# A nanobody against L-threonylcarbamoyladenylate synthase

The target is L-threonylcarbamoyladenylate synthase from an Acidimicrobiia bacterium, or possibly one domain of it. Its site is made mostly of strands and loops, with basic, small polar and hydrophobic side chains close together. The binder is a 125-residue nanobody.

Target sequence: MIKQALVALTKDLVVGVPTDTVYGLAVNAYSESALDRLFEVKGRPADRPIAVLVSGIEQAQKVVEFNPKARELAERYWPGPLTLVLRKSSGVPEHIGNPANRTVGVRMPKHQVALQILADGGPLLVSSANRSGQAPAVDSIAAQEMFGEEVAFYLPGAAGAGESSTVVDLSGTEPVILRAGPVKI

Starting binder: QVQLVESGGGSVQAGGSLRLSCAASGQTSNIVRMGWFRQAPGKEREGVAALYVKTGSTYYADSVKGRFTVSLDNAKNTVYLQMNSLKPEDTALYYCAATDDDDYIYPIYDGMDYWGQGTQVTVSA

Modelled complex:
């Protein structure tokens, strides 16, 4: 099953991936055309960047520049519902994250299926599996009912019961909480 | 499919107070964040205050911090902006906005899906 998802990702296609918070729709982070397709499938405005999921700190460091506070928080709370917004590493494409200030949110999900596909396939851009105005799908069956063949492959599984992540911006001189969530900082 | 209707605007002298209301109707169960924005003549629209519906967490622009309070009445699906110690520079058209997009992880005032028509606040010296 993971092999089929990886093949679809290498073809710049959208795949369904269970995570600890939602059932997600995912694309290869480095594929701009796949990201465009994901936004088209969801009907999401192209100017709303989404987070990058990673398999851990080592993979995250290829996408973003860590500082001591970011490392401390990641070591304490990852895998888990904490998203760190950091400056992009040199050479990371413009379509990843926020082009206005060259930042992107990164998170290591607490879900075995998600972690395996991230480890084998690299970072993914991930959005919740819902159309505008609808609740997110809770599992692969609900996601398949919602999106049909617009998504190339649905990894079997269900989202965890987790709340949306805490989001902290660590790209500036002072930490700024952008979204309150289960991790208290 | 969410409709937002603002009320409570008006004219007041500097130092006065106003309370704005924003009633939400339609498919409101998925709303995750609501906020107040303002646009003064000749300026860009800016975020003033916001809150996350589930946690009740609130955020304020530096220019209004300590003077404005945003709150939510879940039973009425209504968000309020209590504006105290008003200044002439607070004069603007005030908008209520909301989003059901829980993926948006960047500036709290961005990514709003639904907007009201606005209510005018005028503060005279």
């Amino acid at each position: 099953m993971i092999k089929q998802a990886l093949v679809a990702l290498t073809k710049d296609l959208v795949v369904g991936v269970p995570t600890d918070t939602v059932y997600g729709l995912a694309v290869n982070a480095y594929s701009e055309s796949a990201l465009d397709r994901l936004f088209e499938v969801k009907g999401r405005p192209a100017d709303r960047p989404i987070a990058v999921l990673v398999s851990g700190i080592e993979q995250a460091q290829k996408v973003v520049e860590f500082n001591p506070k970011a490392r401390e928080l990641a070591e304490r709370y990852w895998p888990g519902p904490l998203t760190l917004v950091l400056r992009k590493s040199s050479g990371v494409p413009e379509h990843i994250g926020n082009p206005a200030n060259r930042t992107v949110g990164v998170r290591m999900p607490k879900h075995q299926v998600a972690l395996q596909i991230l480890a084998d396939g690299g970072p993914l851009l991930v959005s919740s599996a819902n159309r505008s105005g609808q609740a997110p799908a809770v599992d692969s069956i609900a996601a398949q009912e919602m999106f049909g063949e617009e998504v190339a492959f649905y990894l079997p599984g269900a989202a965890g019961a987790g709340e949306s992540s805490t989001v902290v911006d660590l790209s500036g001189t002072e930490p700024v909480i952008l979204r309150a969530g289960p991790v208290k900082i | 499919q969410v409709q937002l209707v603002e009320s409570g605007g008006g004219s007041v002298q500097a130092g006065g107070s106003l309370r704005l209301s924003c009633a939400a109707s339609g498919q409101t169960s998925n709303i995750v964040r609501m906020g107040w924005f303002r646009q003064a003549p000749g300026k860009e629209r800016e975020g003033v205050a916001a809150l996350y519906v589930k946690t009740g967490s609130t955020y304020y622009a530096d220019s209004v911090k300590g003077r404005f309070t945003v709150s939510l009445d879940n039973a009425k699906n209504t968000v309020y902006l209590q504006m105290n110690s008003l200044k002439p520079e607070d004069t603007a058209l005030y908008y209520c906005a909301a989003t059901d997009d829980d993926d948006y992880i960047y500036p709290i005032y961005d990514g709003m899906d639904y907007w009201g028509q606005g209510t005018q606040v005028t503060v005279s010296a």

Numbering is sequential along each chain and follows no antibody scheme. Structures and the effects of substitutions are all computed, not measured. Each mutant is made from the running best binder and compared with it.

## CDR3 and CDR2 at the target's arginines

Problem: The binder's Met112, in CDR3, makes a backbone hydrogen bond to target Arg48. Is Met112→Tyr predicted to be a gain-of-affinity substitution?

Solution: Yes, predicted affinity improves greatly, and this mutant becomes the running best. Tyr112 keeps the same bond, while the binder's Tyr59 now packs against target Val176 and its Pro107 against target Leu178. The local contact does not explain the gain, which may come from a shift in how the binder sits.

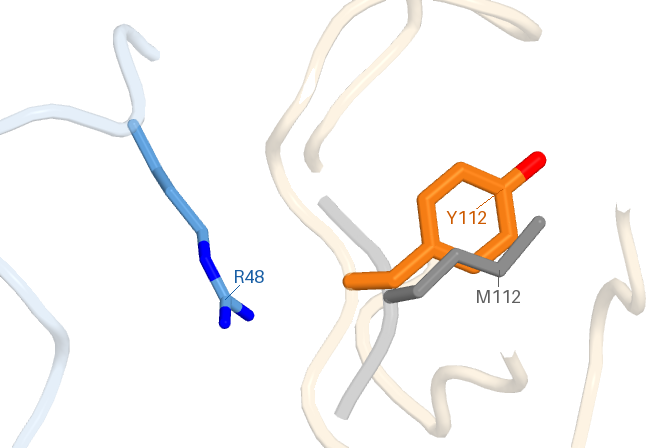
Met112→Tyr beside target Arg48, with the old side chain gray, the new one orange and target residues blue. Each close-up shows one of several predicted models, with close polar atoms joined by dashes; some don't hold up in repeat predictions, and the text doesn't count them.

Problem: In CDR2, Tyr52 hydrogen-bonds to the backbone of target Leu178 and packs against target Arg179. In CDR3, Asp102 bonds to target Ser164 and holds target Arg179 by a salt bridge and a backbone hydrogen bond, while Pro107 rests on target Leu178. Is predicted binding lost with Tyr52→Asn, Asp102→Arg and Pro107→Gly together?

Solution: No, the prediction is a gain, and all three are carried forward. Asn52 and Gly107 only graze the target. Arg102 gives up the salt bridge, keeps the backbone bond and packs against target Ser128 and Pro136. The binder's Tyr59 trades its packing for a hydrogen bond to the backbone of target Ala180. No single substitution can be credited.

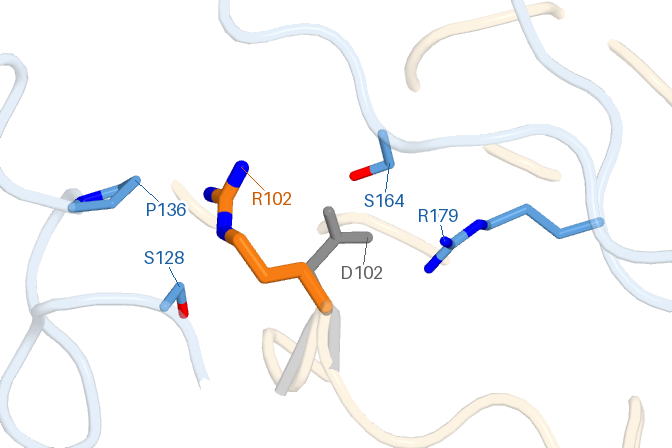
Asp102→Arg with target Ser128, Pro136, Ser164 and Arg179.

Problem: The binder's Tyr112 now only brushes target Arg48. What consequence does Tyr112→Phe have for modelled binding?

Solution: Essentially none; modelled binding is unchanged, and Tyr112 stays. Phe112 is just as peripheral, so the hydroxyl seems to contribute little.

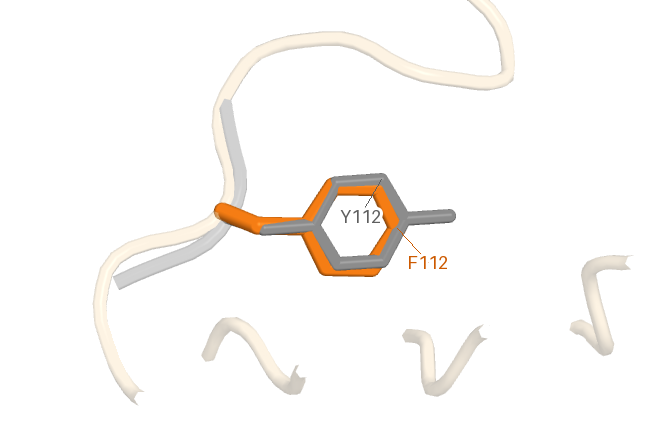
Tyr112→Phe, with no target residue near enough to be drawn.

Problem: The binder's Asn52 makes only faint contact with target Arg179 and Ala180. Does Asn52→Tyr help or harm predicted binding?

Solution: It helps in the prediction, giving a new running best. The restored tyrosine packs against target Leu178 and Arg179 and hydrogen-bonds to the Leu178 backbone. The binder's Tyr59 moves its bond from the backbone of target Ala180 to that of Ile177. A large ring probably reaches surface that the short asparagine leaves uncovered.

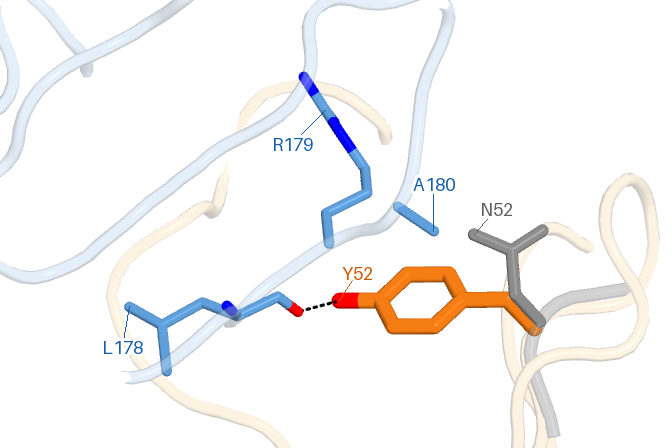
Asn52→Tyr with target Leu178, Arg179 and Ala180.

## The middle of CDR3

Problem: The binder's Asp103 forms salt bridges with target Lys42 and Arg44 and hydrogen bonds with target Ser127 and Ser128. Its Tyr52 lies against target Leu178 and Arg179, and its Gly107 skims Leu178. Do Tyr52→His, Asp103→Ser and Gly107→Glu compromise predicted binding relative to the running best?

Solution: Yes, predicted binding is severely compromised, and the mutant is dropped. It cannot be placed on the target with confidence, so its contacts are unknown. Removing a negative charge from between two basic residues is a plausible cause, but the other substitutions may share the blame.

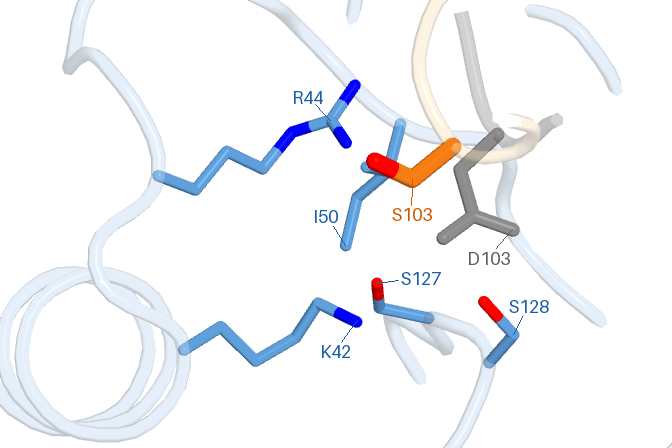
Asp103→Ser, laid onto the running best's pose, with target Lys42, Arg44, Ile50, Ser127 and Ser128.

Problem: In CDR3, Tyr104 packs against target Arg48 and Pro49. Is Tyr104→Leu expected to raise affinity?

Solution: No, it sharply reduces expected affinity, and Tyr104 stays. Leu104 loses that packing and instead makes a backbone hydrogen bond to target Arg179. The binder's Arg102 and Tyr106 also shed contacts. A flat aromatic ring suits arginine and proline surfaces, and without it the loop appears to settle differently.

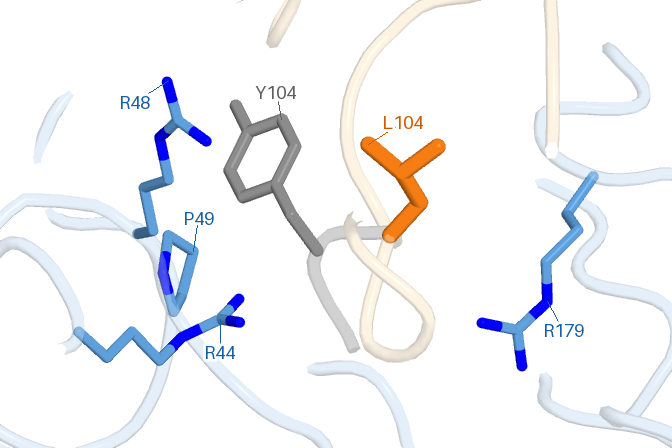
Tyr104→Leu with target Arg44, Arg48, Pro49 and Arg179.

Problem: The binder's Arg102 packs against target Ser128 and Pro136, hydrogen-bonds to target Ser164 and uses its backbone to bond to target Arg179. Is predicted binding lost with Arg102→Ser?

Solution: No, it is predicted to be preserved, and the running best stands. Ser102 retains only the backbone bond, suggesting that the long side chain's contacts are dispensable.

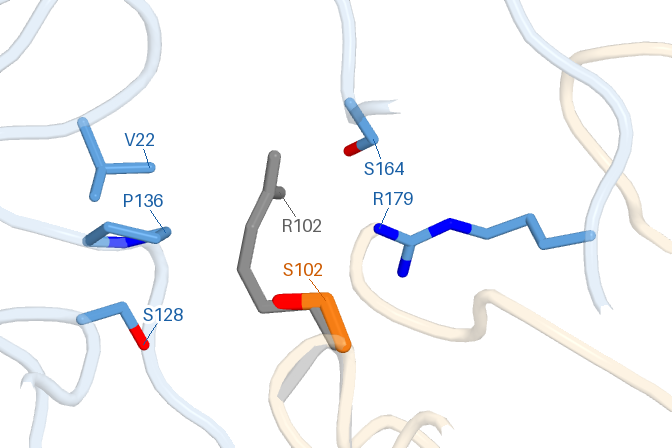
Arg102→Ser with target Val22, Ser128, Pro136, Ser164 and Arg179.

Problem: The binder's Tyr59, in CDR2, bonds to the backbone of target Ile177, and its Asp103 bridges target Lys42 and Arg44. Its Tyr106 packs among target Pro49, Ile50, Val85, Gly97, Asn98, Val104 and Gly105, hydrogen-bonding to the Ile50 and Gly105 backbones. What do Tyr59→Phe, Asp103→Glu and Tyr106→Asp together do to computed binding?

Solution: Computed binding becomes much weaker, and none is kept. Phe59, lacking a hydroxyl, loses its bond. Glu103 still engages target Arg44, Ser127 and Ser128 but misses Lys42. Asp106 holds only target Asn98. Replacing a large ring with a small charged group in a largely nonpolar pocket is probably costly, though this mutant does not isolate that effect.

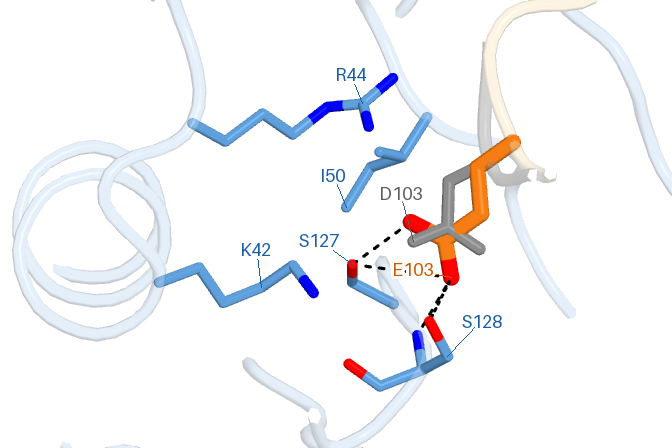
Asp103→Glu with target Lys42, Arg44, Ile50, Ser127 and Ser128.

Problem: The ring of the binder's Tyr104 lies on target Arg48 and Pro49. Does Tyr104→Ala help or harm modelled binding?

Solution: It harms modelled binding greatly and is discarded. Like leucine, alanine loses the packing and makes a backbone bond to target Arg179, while the binder's Arg102 lets go of target Ser128 and Ser164. The binder's Tyr59 also loses its hydrogen bond. With both small and bulky aliphatic replacements faring badly, the tyrosine side chain seems to help position the loop.

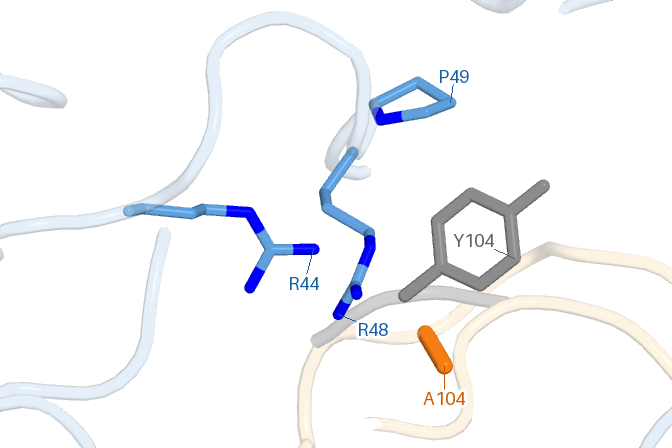
Tyr104→Ala with target Arg44, Arg48 and Pro49.

Problem: The binder's Arg102 touches target Ser128, Pro136, Ser164 and Arg179. Does Arg102→Val compromise predicted binding?

Solution: No, it roughly matches the running best in the prediction, and Arg102 stays. Valine keeps just the backbone bond to target Arg179. Since polar serine and nonpolar valine both serve, the main chain is probably what matters most here.

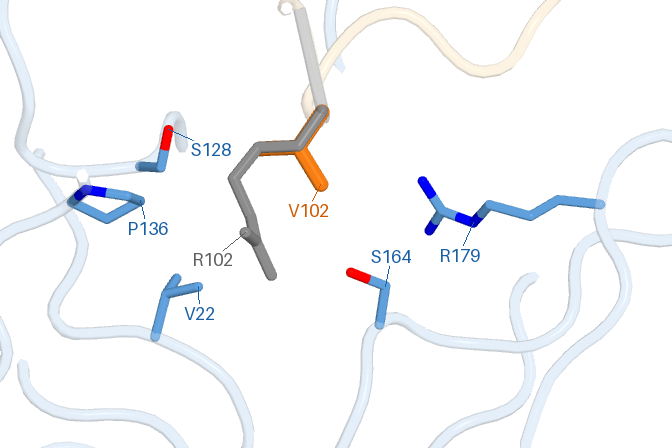
Arg102→Val with target Val22, Ser128, Pro136, Ser164 and Arg179.

## The flanks of CDR3 and the CDR2 contact

Problem: The binder's Tyr112 sits at the fringe of target Arg48. Is Tyr112→Met predicted to be a gain-of-affinity substitution?

Solution: No, predicted affinity is about the same, and Tyr112 remains. Met112 makes the backbone bond to target Arg48 that it had at the start. Tyrosine's large early advantage therefore seems to depend on the surrounding sequence, which has since changed at binder positions 102 and 107. The contacts do not show why.

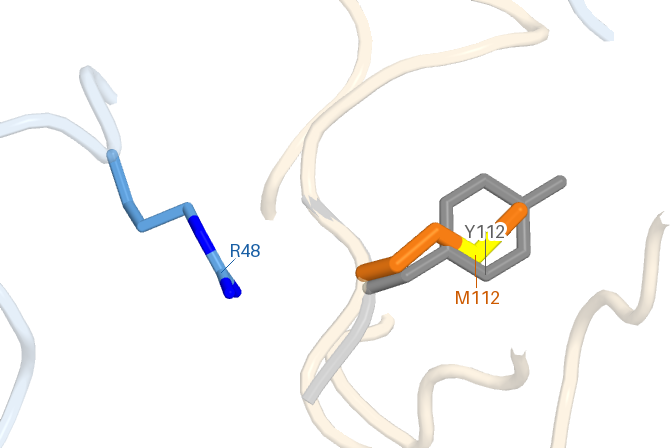
Tyr112→Met beside target Arg48.

Problem: The binder's Tyr59 bonds to the backbone of target Ile177, its Arg102 contacts target Ser128, Pro136, Ser164 and Arg179, and its Asp113, in CDR3, forms a salt bridge with target Arg48. Is modelled binding lost with Tyr59→Lys, Arg102→Leu and Asp113→Gln?

Solution: Yes, modelled binding declines, and the mutant is set aside. Lys59 still bonds to target Ile177 and Leu102 keeps the backbone bond to target Arg179, but Gln113 merely packs against target Arg48. Given the tolerance at position 102, the lost salt bridge or the lost ring at position 59 is the likelier cause.

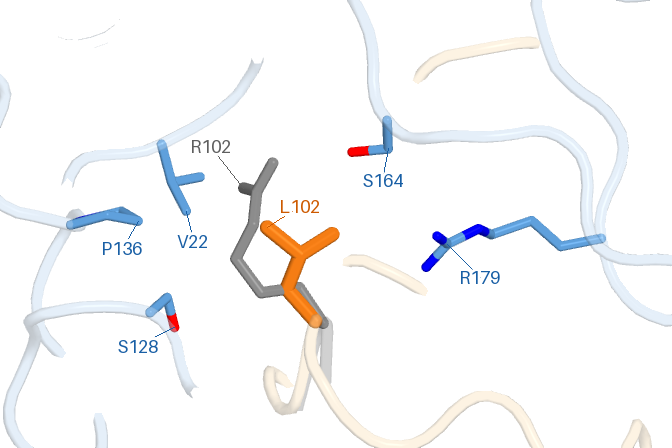
Arg102→Leu with target Val22, Ser128, Pro136, Ser164 and Arg179.

Problem: In CDR3, Asp100 hardly reaches target Gly133. What consequence does Asp100→Asn have for predicted binding?

Solution: None to speak of; the prediction is unchanged, and Asp100 stays. Asn100 packs against target Gly133, while the binder's Arg102 loses its bond to target Ser164. With no salt bridge to the target at stake, the charge here appears unnecessary.

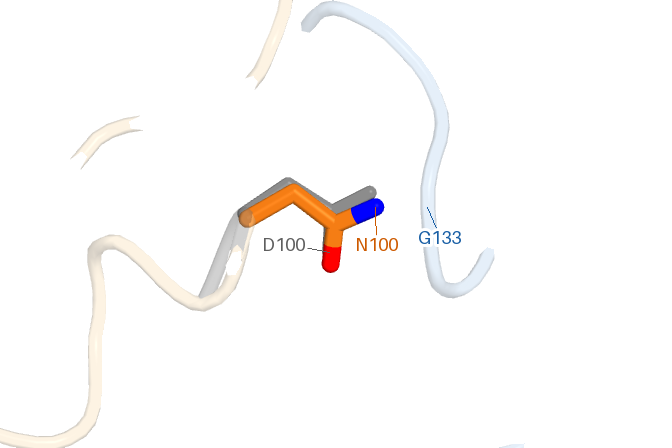
Asp100→Asn beside target Gly133.

Problem: The binder's Tyr52 packs against target Leu178 and Arg179 and hydrogen-bonds to the Leu178 backbone. Does Tyr52→Phe help or harm computed binding?

Solution: Neither, really; computed binding holds about level, and Tyr52 is retained. Phe52 loses the contacts with target Leu178 but still packs against Arg179. Tyrosine's advantage over asparagine thus probably comes more from the ring than from the hydroxyl.

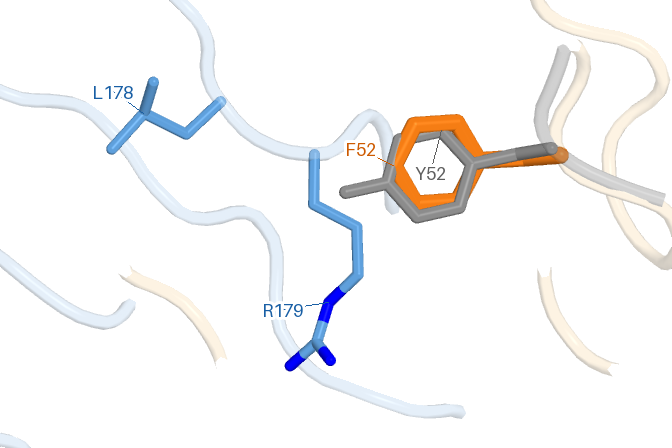
Tyr52→Phe with target Leu178 and Arg179.

Problem: The binder's Arg102 meets target Ser128, Pro136 and Ser164 as well as Arg179. Does Arg102→Ile compromise expected binding?

Solution: No, it is expected to match the running best, which stays in place. Ile102 keeps only the backbone bond to target Arg179, again suggesting that this position tolerates quite different side chains.

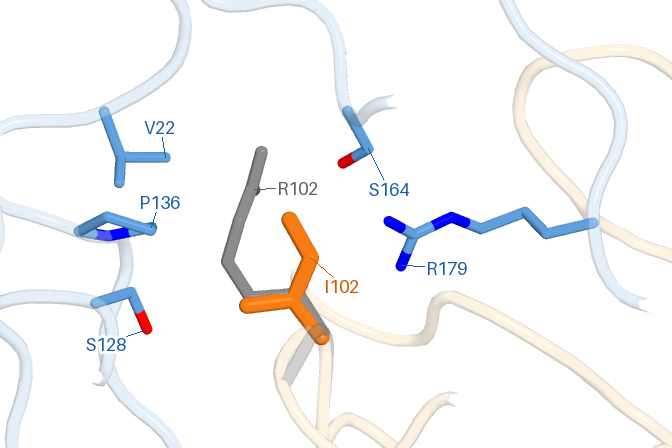
Arg102→Ile with target Val22, Ser128, Pro136, Ser164 and Arg179.

Problem: In CDR2, Tyr52 rests on target Leu178 and Arg179, and Thr55 on target Ala180. The binder's Asp103 engages target Lys42, Arg44, Ser127 and Ser128. Do Tyr52→Phe, Thr55→Ile and Asp103→Val together raise predicted affinity?

Solution: No, predicted affinity falls steeply, and the mutant is dropped. The modelled complex is too uncertain to read contacts from. Tyr52→Phe is tolerated alone, which points toward the other two substitutions. Valine cannot supply the aspartate's salt bridges or side-chain hydrogen bonds, making it the stronger suspect, although Ile55 is not cleared.

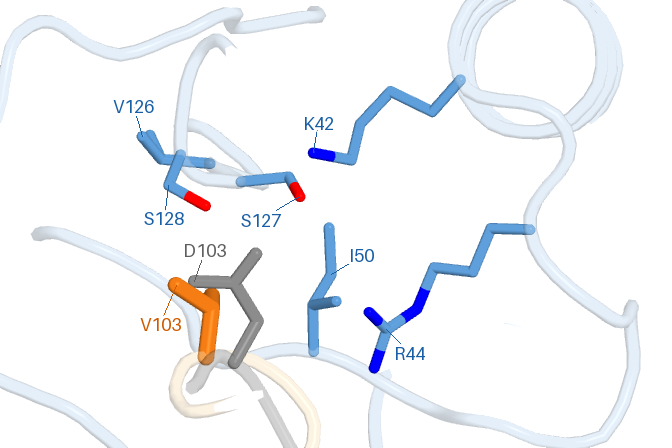
Asp103→Val, laid onto the running best's pose, with target Lys42, Arg44, Ile50, Val126, Ser127 and Ser128.

## What this target wants from a binder

The overall best is the mutant made by restoring Tyr52. It differs from the start by Asp102→Arg, Pro107→Gly and Met112→Tyr, and is predicted to bind far better, with a confidently modelled interface.

Final binder: QVQLVESGGGSVQAGGSLRLSCAASGQTSNIVRMGWFRQAPGKEREGVAALYVKTGSTYYADSVKGRFTVSLDNAKNTVYLQMNSLKPEDTALYYCAATDDRDYIYGIYDGYDYWGQGTQVTVSA

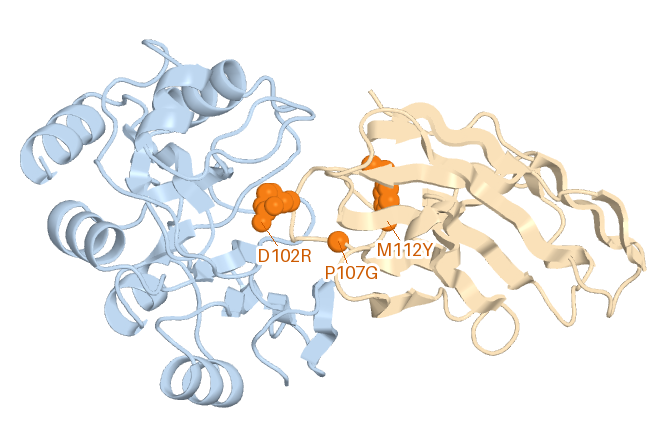
The whole final complex, target pale blue and binder pale orange, with side chains that differ from the start as orange spheres.

The predictions favor an interface centered on CDR3 and supported by CDR2. The clearest preferences are tyrosine at binder position 104, against target Arg48 and Pro49, and an aromatic ring, tyrosine or phenylalanine, at position 52 against target Arg179.

They also favor keeping the binder's Asp103 between target Lys42 and Arg44, its Tyr106 in the pocket around target Ile50 and Val85, its Tyr59 beside target Ile177 and its Asp113 paired with target Arg48. These were changed only in combinations, so their individual importance is inferred. The binder's Asp101 also bridges target Arg44 and Arg48 but is untested.

In the final design, position 102 accepts arginine, serine, valine or isoleucine, position 112 accepts tyrosine, phenylalanine or methionine, and position 100 accepts aspartate or asparagine. The predictions argue against aliphatic residues at 104 and asparagine at 52 and, less directly, against a small charged residue at 106 or the loss of the acids that meet the target's basic patch.